# A nanobody against a Streptomyces cupin domain-containing protein

The target is a cupin domain-containing protein from Streptomyces: MAVDGSGTHTTALVRWEPGTDTSPAGVVRHDGWEEVYLLEGSMRDLTLGETFSRGFYTCRPPGMPHGPWVSEEGVTMLVITYPEAAAGR

The starting nanobody, numbered sequentially along its chain, is: QVQLQESGGGLEQPGGSLRLSCATSGVTSSNYVNGWYRQAPGKQRELVATFISDGITFYADFVEGRFTISRDNAKNTVYLQMNGLRPEDTAVYYCHAFVLDYELKRQRVYWGQGTQVTVSS

Backbone model:
């Protein structure tokens, strides 16, 4: 994980093991922008009914609800987060 | 190409009502997420409401039951019914669409140009 000097941007390599199910956490929201690149495996958004796999990119604006997720085979993703002030329109 | 057009903003008194509309074009199905954000001068843009599908909607805490988001899928038009308006609701309201592009393997948000809501006594 990398964090800039202000601690407001994070870059993390995130791995979810096969069988991960985030249903106990329910739908989640973040205060900032979130970009996710899927590097390996797949994950299914149970609210949208869509499955995303390697090569998929998503960018969510602050506060946007998403999830819960299931990853039957596991997934590795690059997750980048930053505050609204740093985002372009 | 995805485009959004908002309408329905205006000037209202506290306690009044407005209905915002936003037509989304350039989508090939109703499998996209709509929502409304607002931005007052000098403040960050904040989520007001999200429509994922019939029966799956979300609201910011400050809405306190006063606003209702809905969508007419046949018209690709999302609405925000705003009741019990307060001066602090004064802002530019932006419609957004969160759209999946299978060919490009990406999801991203598209924004409308905004519609002004002004609430003053």
């Amino acid at each position: 994980m990398a964090v800039d000097g202000s601690g407001t941007h994070t870059t993390a390599l995130v791995r979810w093991e096969p069988g991960t199910d985030t249903s106990p956490a329910g739908v989640v929201r973040h205060d900032g922008w979130e970009e996710v690149y899927l590097l390996e495996g797949s994950m299914r958004d149970l609210t949208l009914g869509e499955t995303f796999s390697r090569g998929f990119y998503t960018c969510r604006p602050p506060g946007m609800p998403h999830g819960p997720w299931v990853s039957e085979e596991g997934v590795t993703m690059l997750v980048i987060t930053y505050p609204e002030a740093a985002a372009g329109r | 190409q995805v485009q959004l057009q908002e309408s329905g903003g205006g000037l209202e008194q506290p306690g009044g009502s407005l209905r915002l509309s936003c037509a989304t074009s350039g989508v090939t199905s109703s499998n996209y997420v709509n929502g409304w954000y607002r931005q007052a001068p000098g403040k960050q843009r904040e989520l007001v409401a999200t429509f994922i599908s019939d029966g799956i909607t979300f609201y910011a805490d400050f809405v306190e039951g006063r606003f209702t988001i809905s969508r007419d899928n046949a018209k690709n038009t999302v609405y925000l019914q705003m009741n019990g308006l307060r001066p602090e609701d004064t802002a530019v309201y932006y419609c957004h669409a969160f759209v999946l592009d299978y060919e490009l393997k990406r999801q991203r948000v598209y924004w409308g140009q905004g519609t002004q809501v002004t609430v003053s006594s």

All structures and binding effects here are computed predictions, not measurements.

## The CDR loops around target P65 and E50

Trial 1 pairs F58Q with Y102L, pushing predicted binding downward. In CDR2, the F58 ring lies against target V27 and P65, whereas glutamine keeps only P65. In CDR3, leucine cannot replace the hydrogen bond from Y102 to target E50. Either loss could matter, and the starting design remains the baseline.

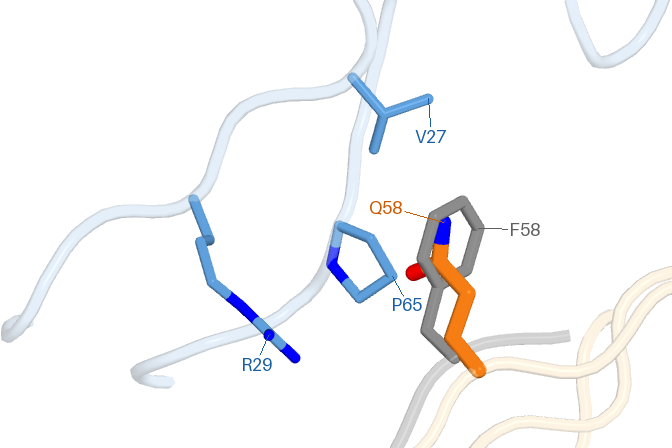
F58Q near target V27, R29 and P65, with the old side chain gray, the new one orange and target residues blue. These views use one predicted model apiece and draw its polar contacts as dashes; the discussion ignores those that don't recur across predictions.

Trial 2 combines V33A and L100Y, and modelling places it far below the baseline. V33 in CDR1 normally touches target M64, and L100 in CDR3 rests on target E50, F52 and F56. One nonpolar side chain shrinks while the other grows, but no reliable pose emerges to show which is responsible.

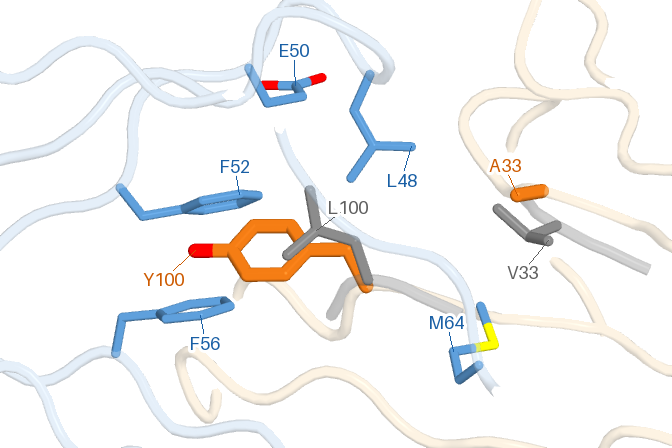
L100Y and V33A with target L48, E50, F52, F56 and M64.

Trial 3 introduces T50S, F58L and R106N, and all told the variant is predicted to bind more weakly. S50 still meets target P65, and N106 still meets target Y57. L58, however, leaves target V27 and P65 for R29, and the framework salt bridge from R45 to target E84 disappears. A flat ring may suit position 58 better than a branched chain.

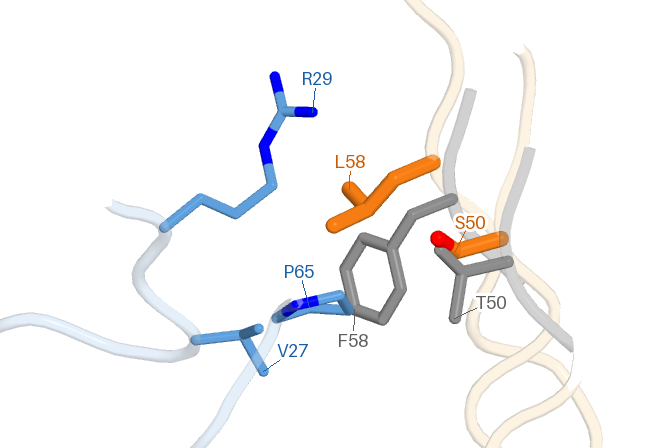
F58L and T50S with target V27, R29 and P65.

## CDR3 along the target's strands

Trial 4 evaluates F98Y, which neither appreciably helps nor hurts computed binding. Both rings lie against target R60 and M64, and the added hydroxyl finds no partner. Binder V33 loses target M64 and Q107 loses its hydrogen bond to target T58, at little apparent cost. The baseline keeps F98.

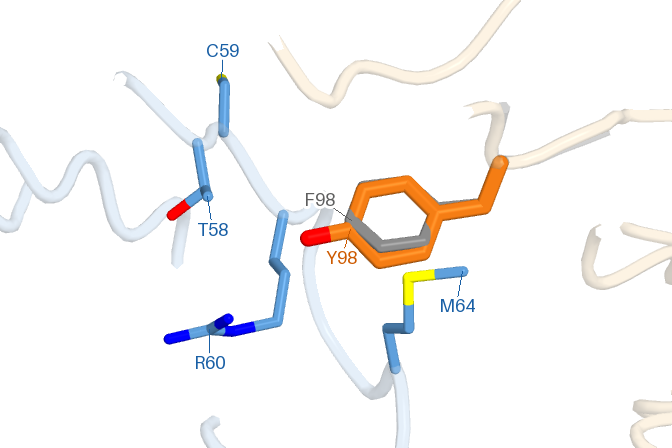
F98Y beside target T58, C59, R60 and M64.

Trial 5 makes Y102R, which is expected to strengthen binding. The tyrosine's hydrogen bond to target E50 becomes a salt bridge, and binder Q107 gains contact with target F56. Pairing a positive guanidinium with the negative carboxylate probably explains the gain. R102 enters the baseline.

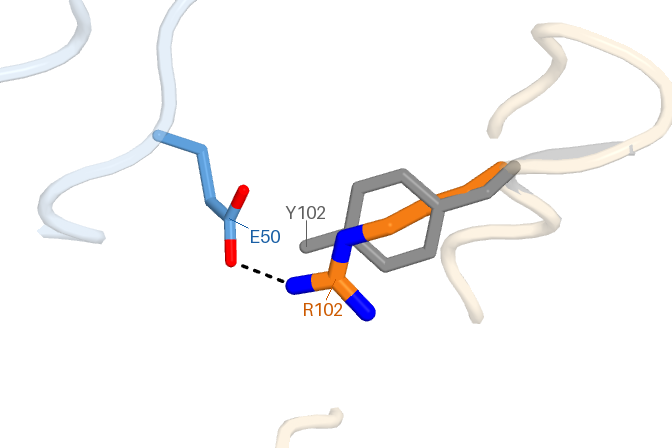
Y102R and target E50.

In trial 6, N31R with Q107M likely makes a looser binder than the baseline. In CDR1, R31 trades a hydrogen bond to target E50 for a salt bridge and also bonds to the target's L48 backbone. M107 retains the backbone pairing with target Y57 and C59 and touches L48 and F52, but gives up F56 and the hydrogen bond to T58. Binder R45 also loses its salt bridge. These losses seem to outweigh the new charge pair.

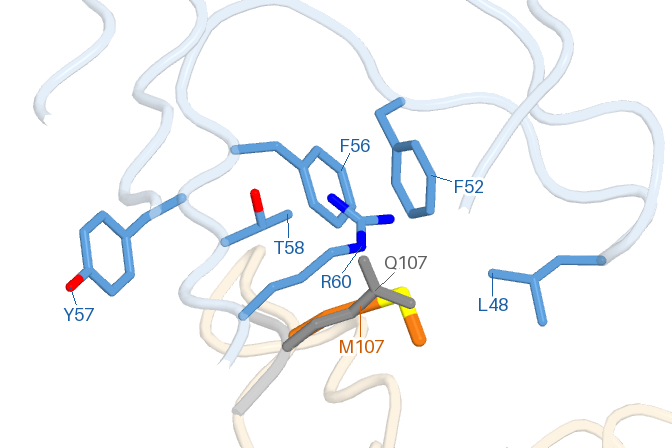
Q107M among target L48, F52, F56, Y57, T58 and R60.

Trial 7 joins Q107G and V109N, pushing predicted binding upward. Glycine gives up all the glutamine's side-chain contacts and its backbone bond to target C59, keeping the one to Y57. N109 exchanges valine's packing against target W33 and P61 for a hydrogen bond to the C59 backbone. Binder F98 now reaches target T58, and H96 reaches P61, suggesting that the loop settles differently. Both substitutions are carried forward, with their separate contributions unknown.

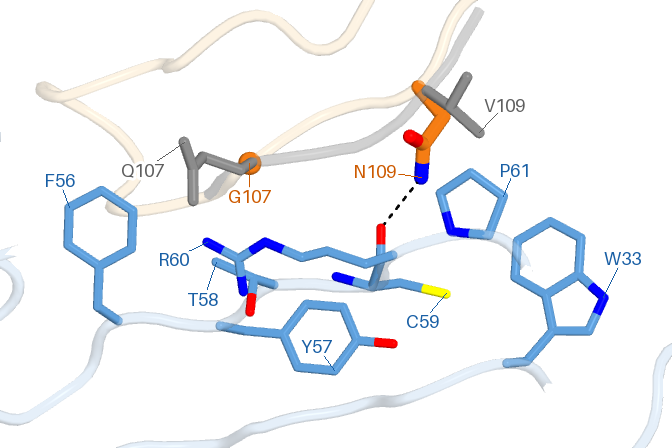
Q107G and V109N with target W33, F56, Y57, T58, C59, R60 and P61.

## The surface around target L48 and M64

Trial 8 couples I52N with F98A, and the prediction falls far below the baseline. I52 in CDR2 had rested on target T47, and F98 on T58, R60 and M64. The binder now shifts, with N52 hydrogen-bonding to target T58 and A98 only grazing Y57. Removing two hydrophobic supports plausibly unseats it.

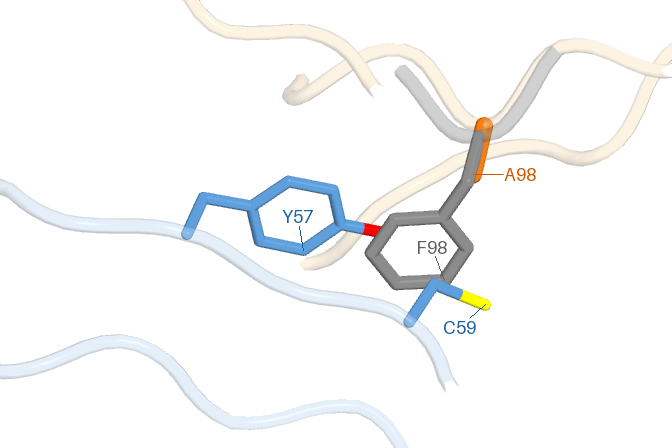
F98A near target Y57 and C59, with the old binder superimposed on the new pose.

Trial 9 brings V33Y, D54T and L100I, and overall the variant is predicted to bind more strongly. Y33 extends beyond target M64 to L48 and P65, hydrogen-bonding to the P65 backbone. In CDR2, where D54 had no lasting contact, T54 bonds to the target's T47 backbone and touches L48. I100 keeps target E50 and F52 while exchanging F56 for L48. All three thus converge on one hydrophobic side chain, a plausible source of the gain, and all join the baseline.

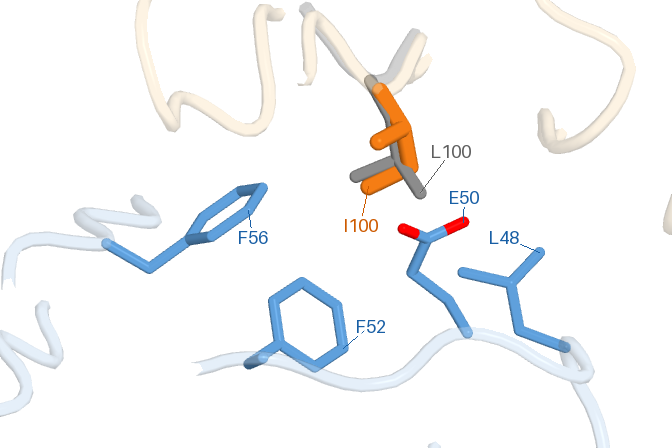
L100I with target L48, E50, F52 and F56.

## CDR3 against target E50 and the Y57–C59 backbone

Trial 10 tests the reversions R102Y and N109V, which hurt modelled binding. The salt bridge to target E50 becomes a hydrogen bond again, and V109 regains target W33 and P61 but cannot make asparagine's bond to C59. Trial 5 already favors arginine at 102, so this result does not establish the value of N109.

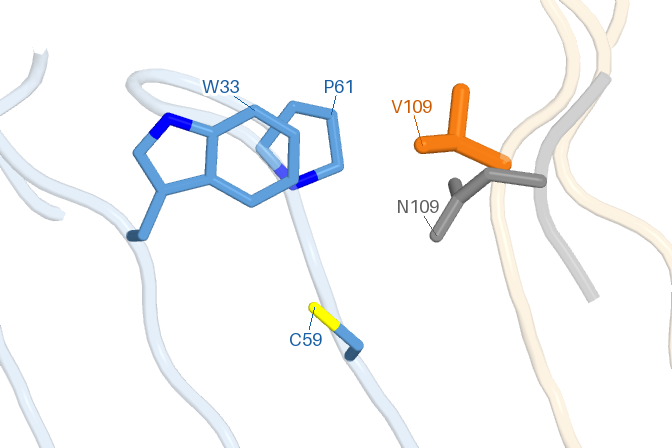
N109V beside target W33, C59 and P61.

Trial 11 combines S53G and G107D, which are expected to weaken binding greatly. Binder S53 only brushes target L48, so glycine removes little direct contact. D107 adds hydrogen bonds to target T58 and the C59 backbone, yet binder Y33 loses its hold on P65. Stripping water from a carboxylate may cost more than the new bonds return, though a more flexible CDR2 could also contribute.

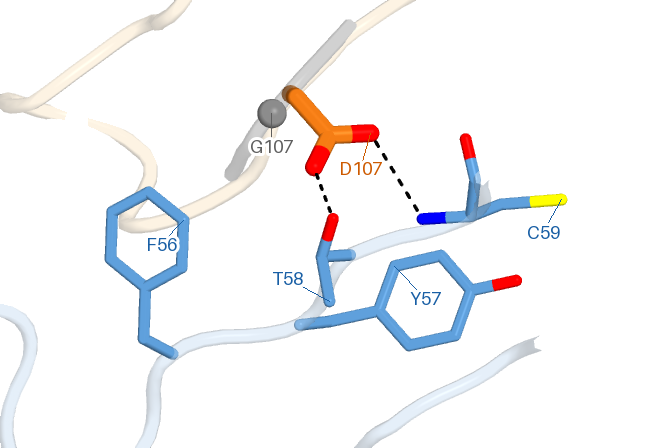
G107D with target F56, Y57, T58 and C59.

In trial 12, F58M with G107F likely gives a far looser binder than the baseline. M58 preserves contact with target V27 and P65, and F107 adds packing against target L48, F52, F56 and T58. Meanwhile binder Y33 again loses P65, and I52 loses L48. The new ring may gain its contacts by displacing better ones.

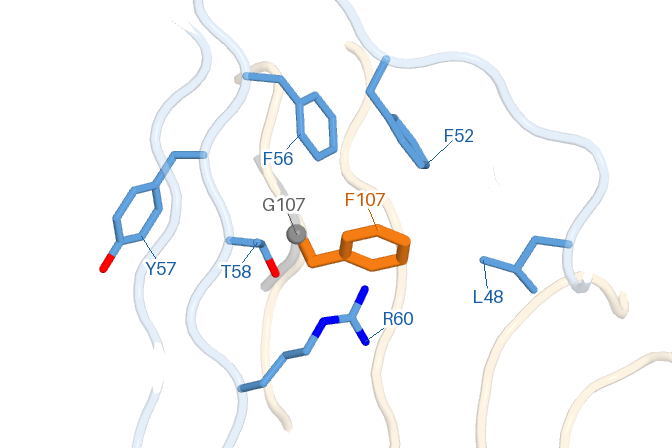
G107F among target L48, F52, F56, Y57, T58 and R60.

## CDR1 and its neighbors

Trial 13 makes Y33F alone, which pushes predicted binding downward. Phenylalanine still covers target L48, M64 and P65 but lacks the hydroxyl that bonds to the P65 backbone. Framework Q39 also loses its bond to target E84. Since only the hydroxyl differs, this is good evidence that the ring alone is not enough.

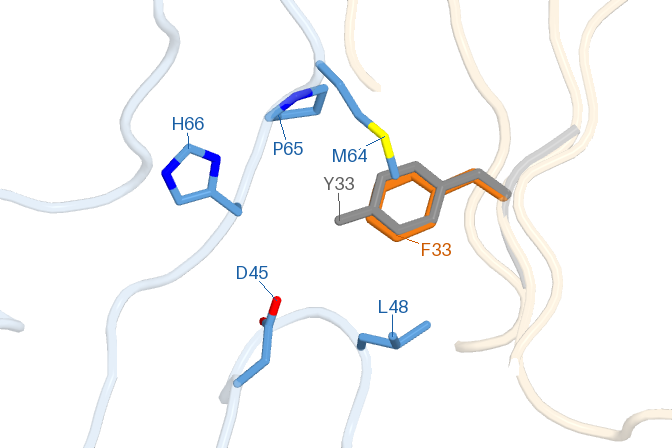
Y33F with target D45, L48, M64, P65 and H66.

Trial 14 pairs N31Y with I100M, and the model places it below the baseline. N31 touches target L48 and hydrogen-bonds to E50, whereas Y31 finds no stable partner. M100 keeps target F52 and gains F56 but leaves L48 and E50. Both positions withdraw from the same patch, which may explain the decline.

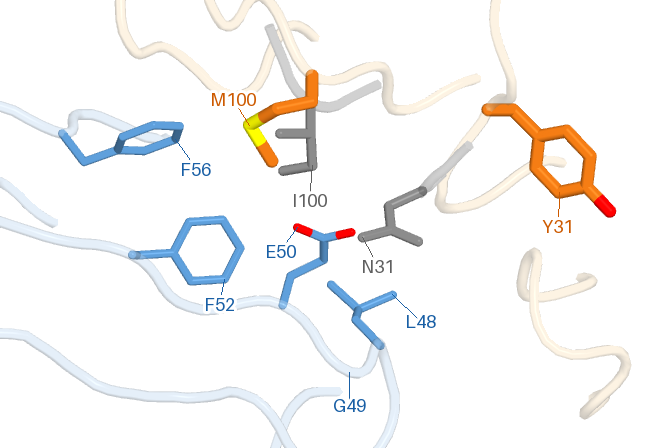
I100M and N31Y with target L48, G49, E50, F52 and F56.

## The flanks of target P61 and P65

Trial 15 introduces F58Y, F98M and N109D, and taken together the variant is predicted to bind far more weakly. Y58 keeps target P65 but loses V27, and M98 keeps M64 while trading T58 for R60. D109 loses the bond to the target's C59 backbone, perhaps because aspartate lacks asparagine's hydrogen-bond donor. Binder Y33 also swaps P65 for target D45, so no single cause stands out.

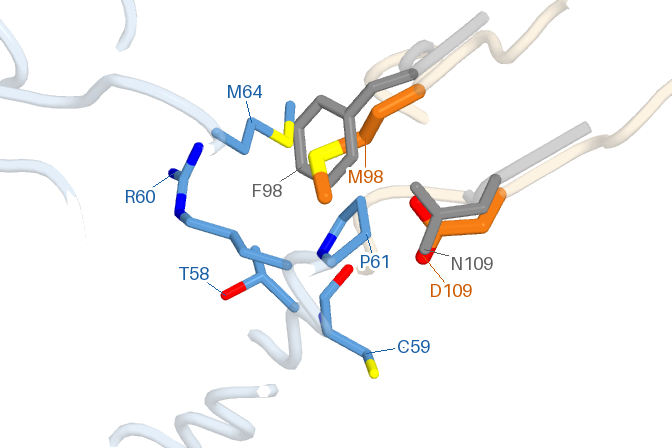
F98M and N109D with target T58, C59, R60, P61 and M64.

Trial 16 evaluates Y32T with F58D, which hurt computed binding. Either residue at CDR1 position 32 scarcely reaches target L48. D58 forms a salt bridge with target R29 and keeps P65, but V27 is lost, as is the backbone bond from binder Y59 to R29. The charge pair apparently does not compensate.

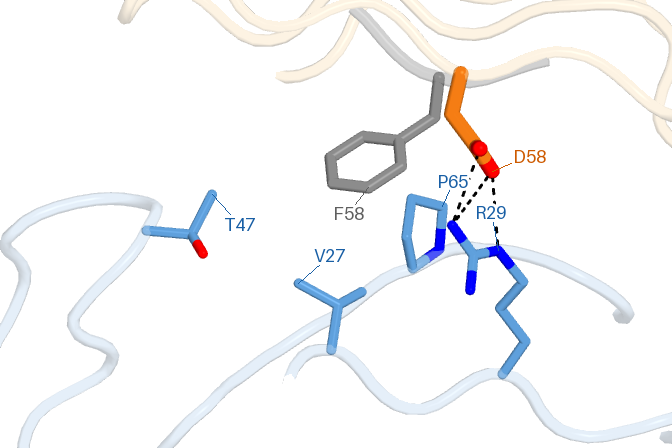
F58D near target V27, R29, T47 and P65.

Trial 17 makes N109W, which is expected to weaken binding sharply. Tryptophan retains a hydrogen bond to the target's C59 backbone and adds packing on R60, P61 and M64. However, framework Q39 and R45 lose their hydrogen bond and salt bridge to target E84, and binder L47 leaves G63. The bulky indole may pry the framework out of position.

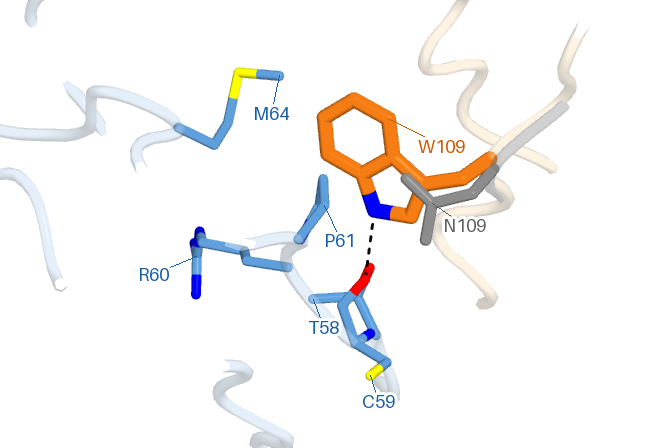
N109W with target T58, C59, R60, P61 and M64.

In trial 18, Y33F, R102P and N109P likely make a far looser binder than the baseline. They remove the groups that bond to target P65, E50 and C59, respectively, and two prolines constrain CDR3. No dependable pose is found, so the new contacts are unknown.

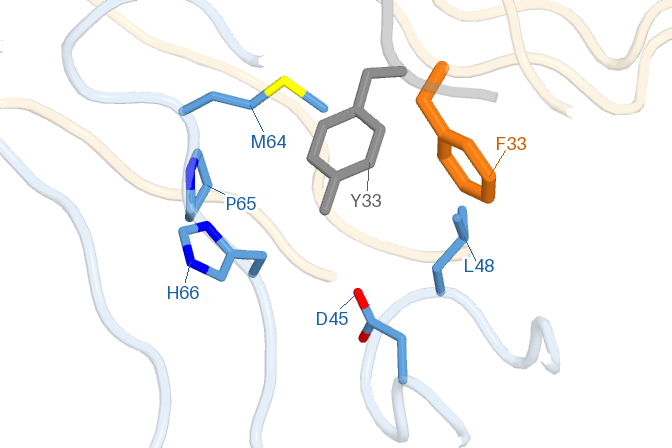
Y33F with target D45, L48, M64, P65 and H66, the variant superimposed on the earlier design's pose.

## What the target asks of a binder

The best design comes from trial 9 and carries V33Y, D54T, L100I, Y102R, Q107G and V109N. It has a confidently modelled interface and is predicted to bind far better than the starting nanobody.

Its sequence is: QVQLQESGGGLEQPGGSLRLSCATSGVTSSNYYNGWYRQAPGKQRELVATFISTGITFYADFVEGRFTISRDNAKNTVYLQMNGLRPEDTAVYYCHAFVIDRELKRGRNYWGQGTQVTVSS

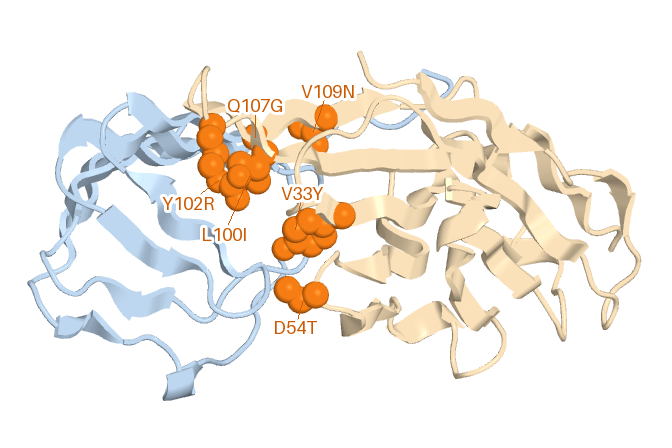
The whole final complex, with the target pale blue, the binder pale orange and side chains that differ from the start as orange spheres.

The predictions most clearly favor arginine at binder position 102, opposite target E50, and tyrosine at 33, whose hydroxyl reaches the target's P65 backbone. On evidence from combined substitutions, they favor binder N31, I52, T54 and I100 around target L48, and phenylalanine at 58 over target V27 and P65. Position 98 appears to want an aromatic ring against target M64, with tyrosine about equal to phenylalanine in the starting design.

Along the target's strand, the favored pair is glycine at 107, bonding backbone to backbone with target Y57, and asparagine at 109, bonding to C59. Binder K105 and R106 also lie along this strand, while framework Q39 and R45 hold target E84.

The predictions argue against tryptophan at 109 and, less directly, against aromatic bulk at 107, acidic residues at either position, and prolines at 102 and 109. Added contacts tend to be a poor trade when they disturb those already made with target L48, P65 or E84.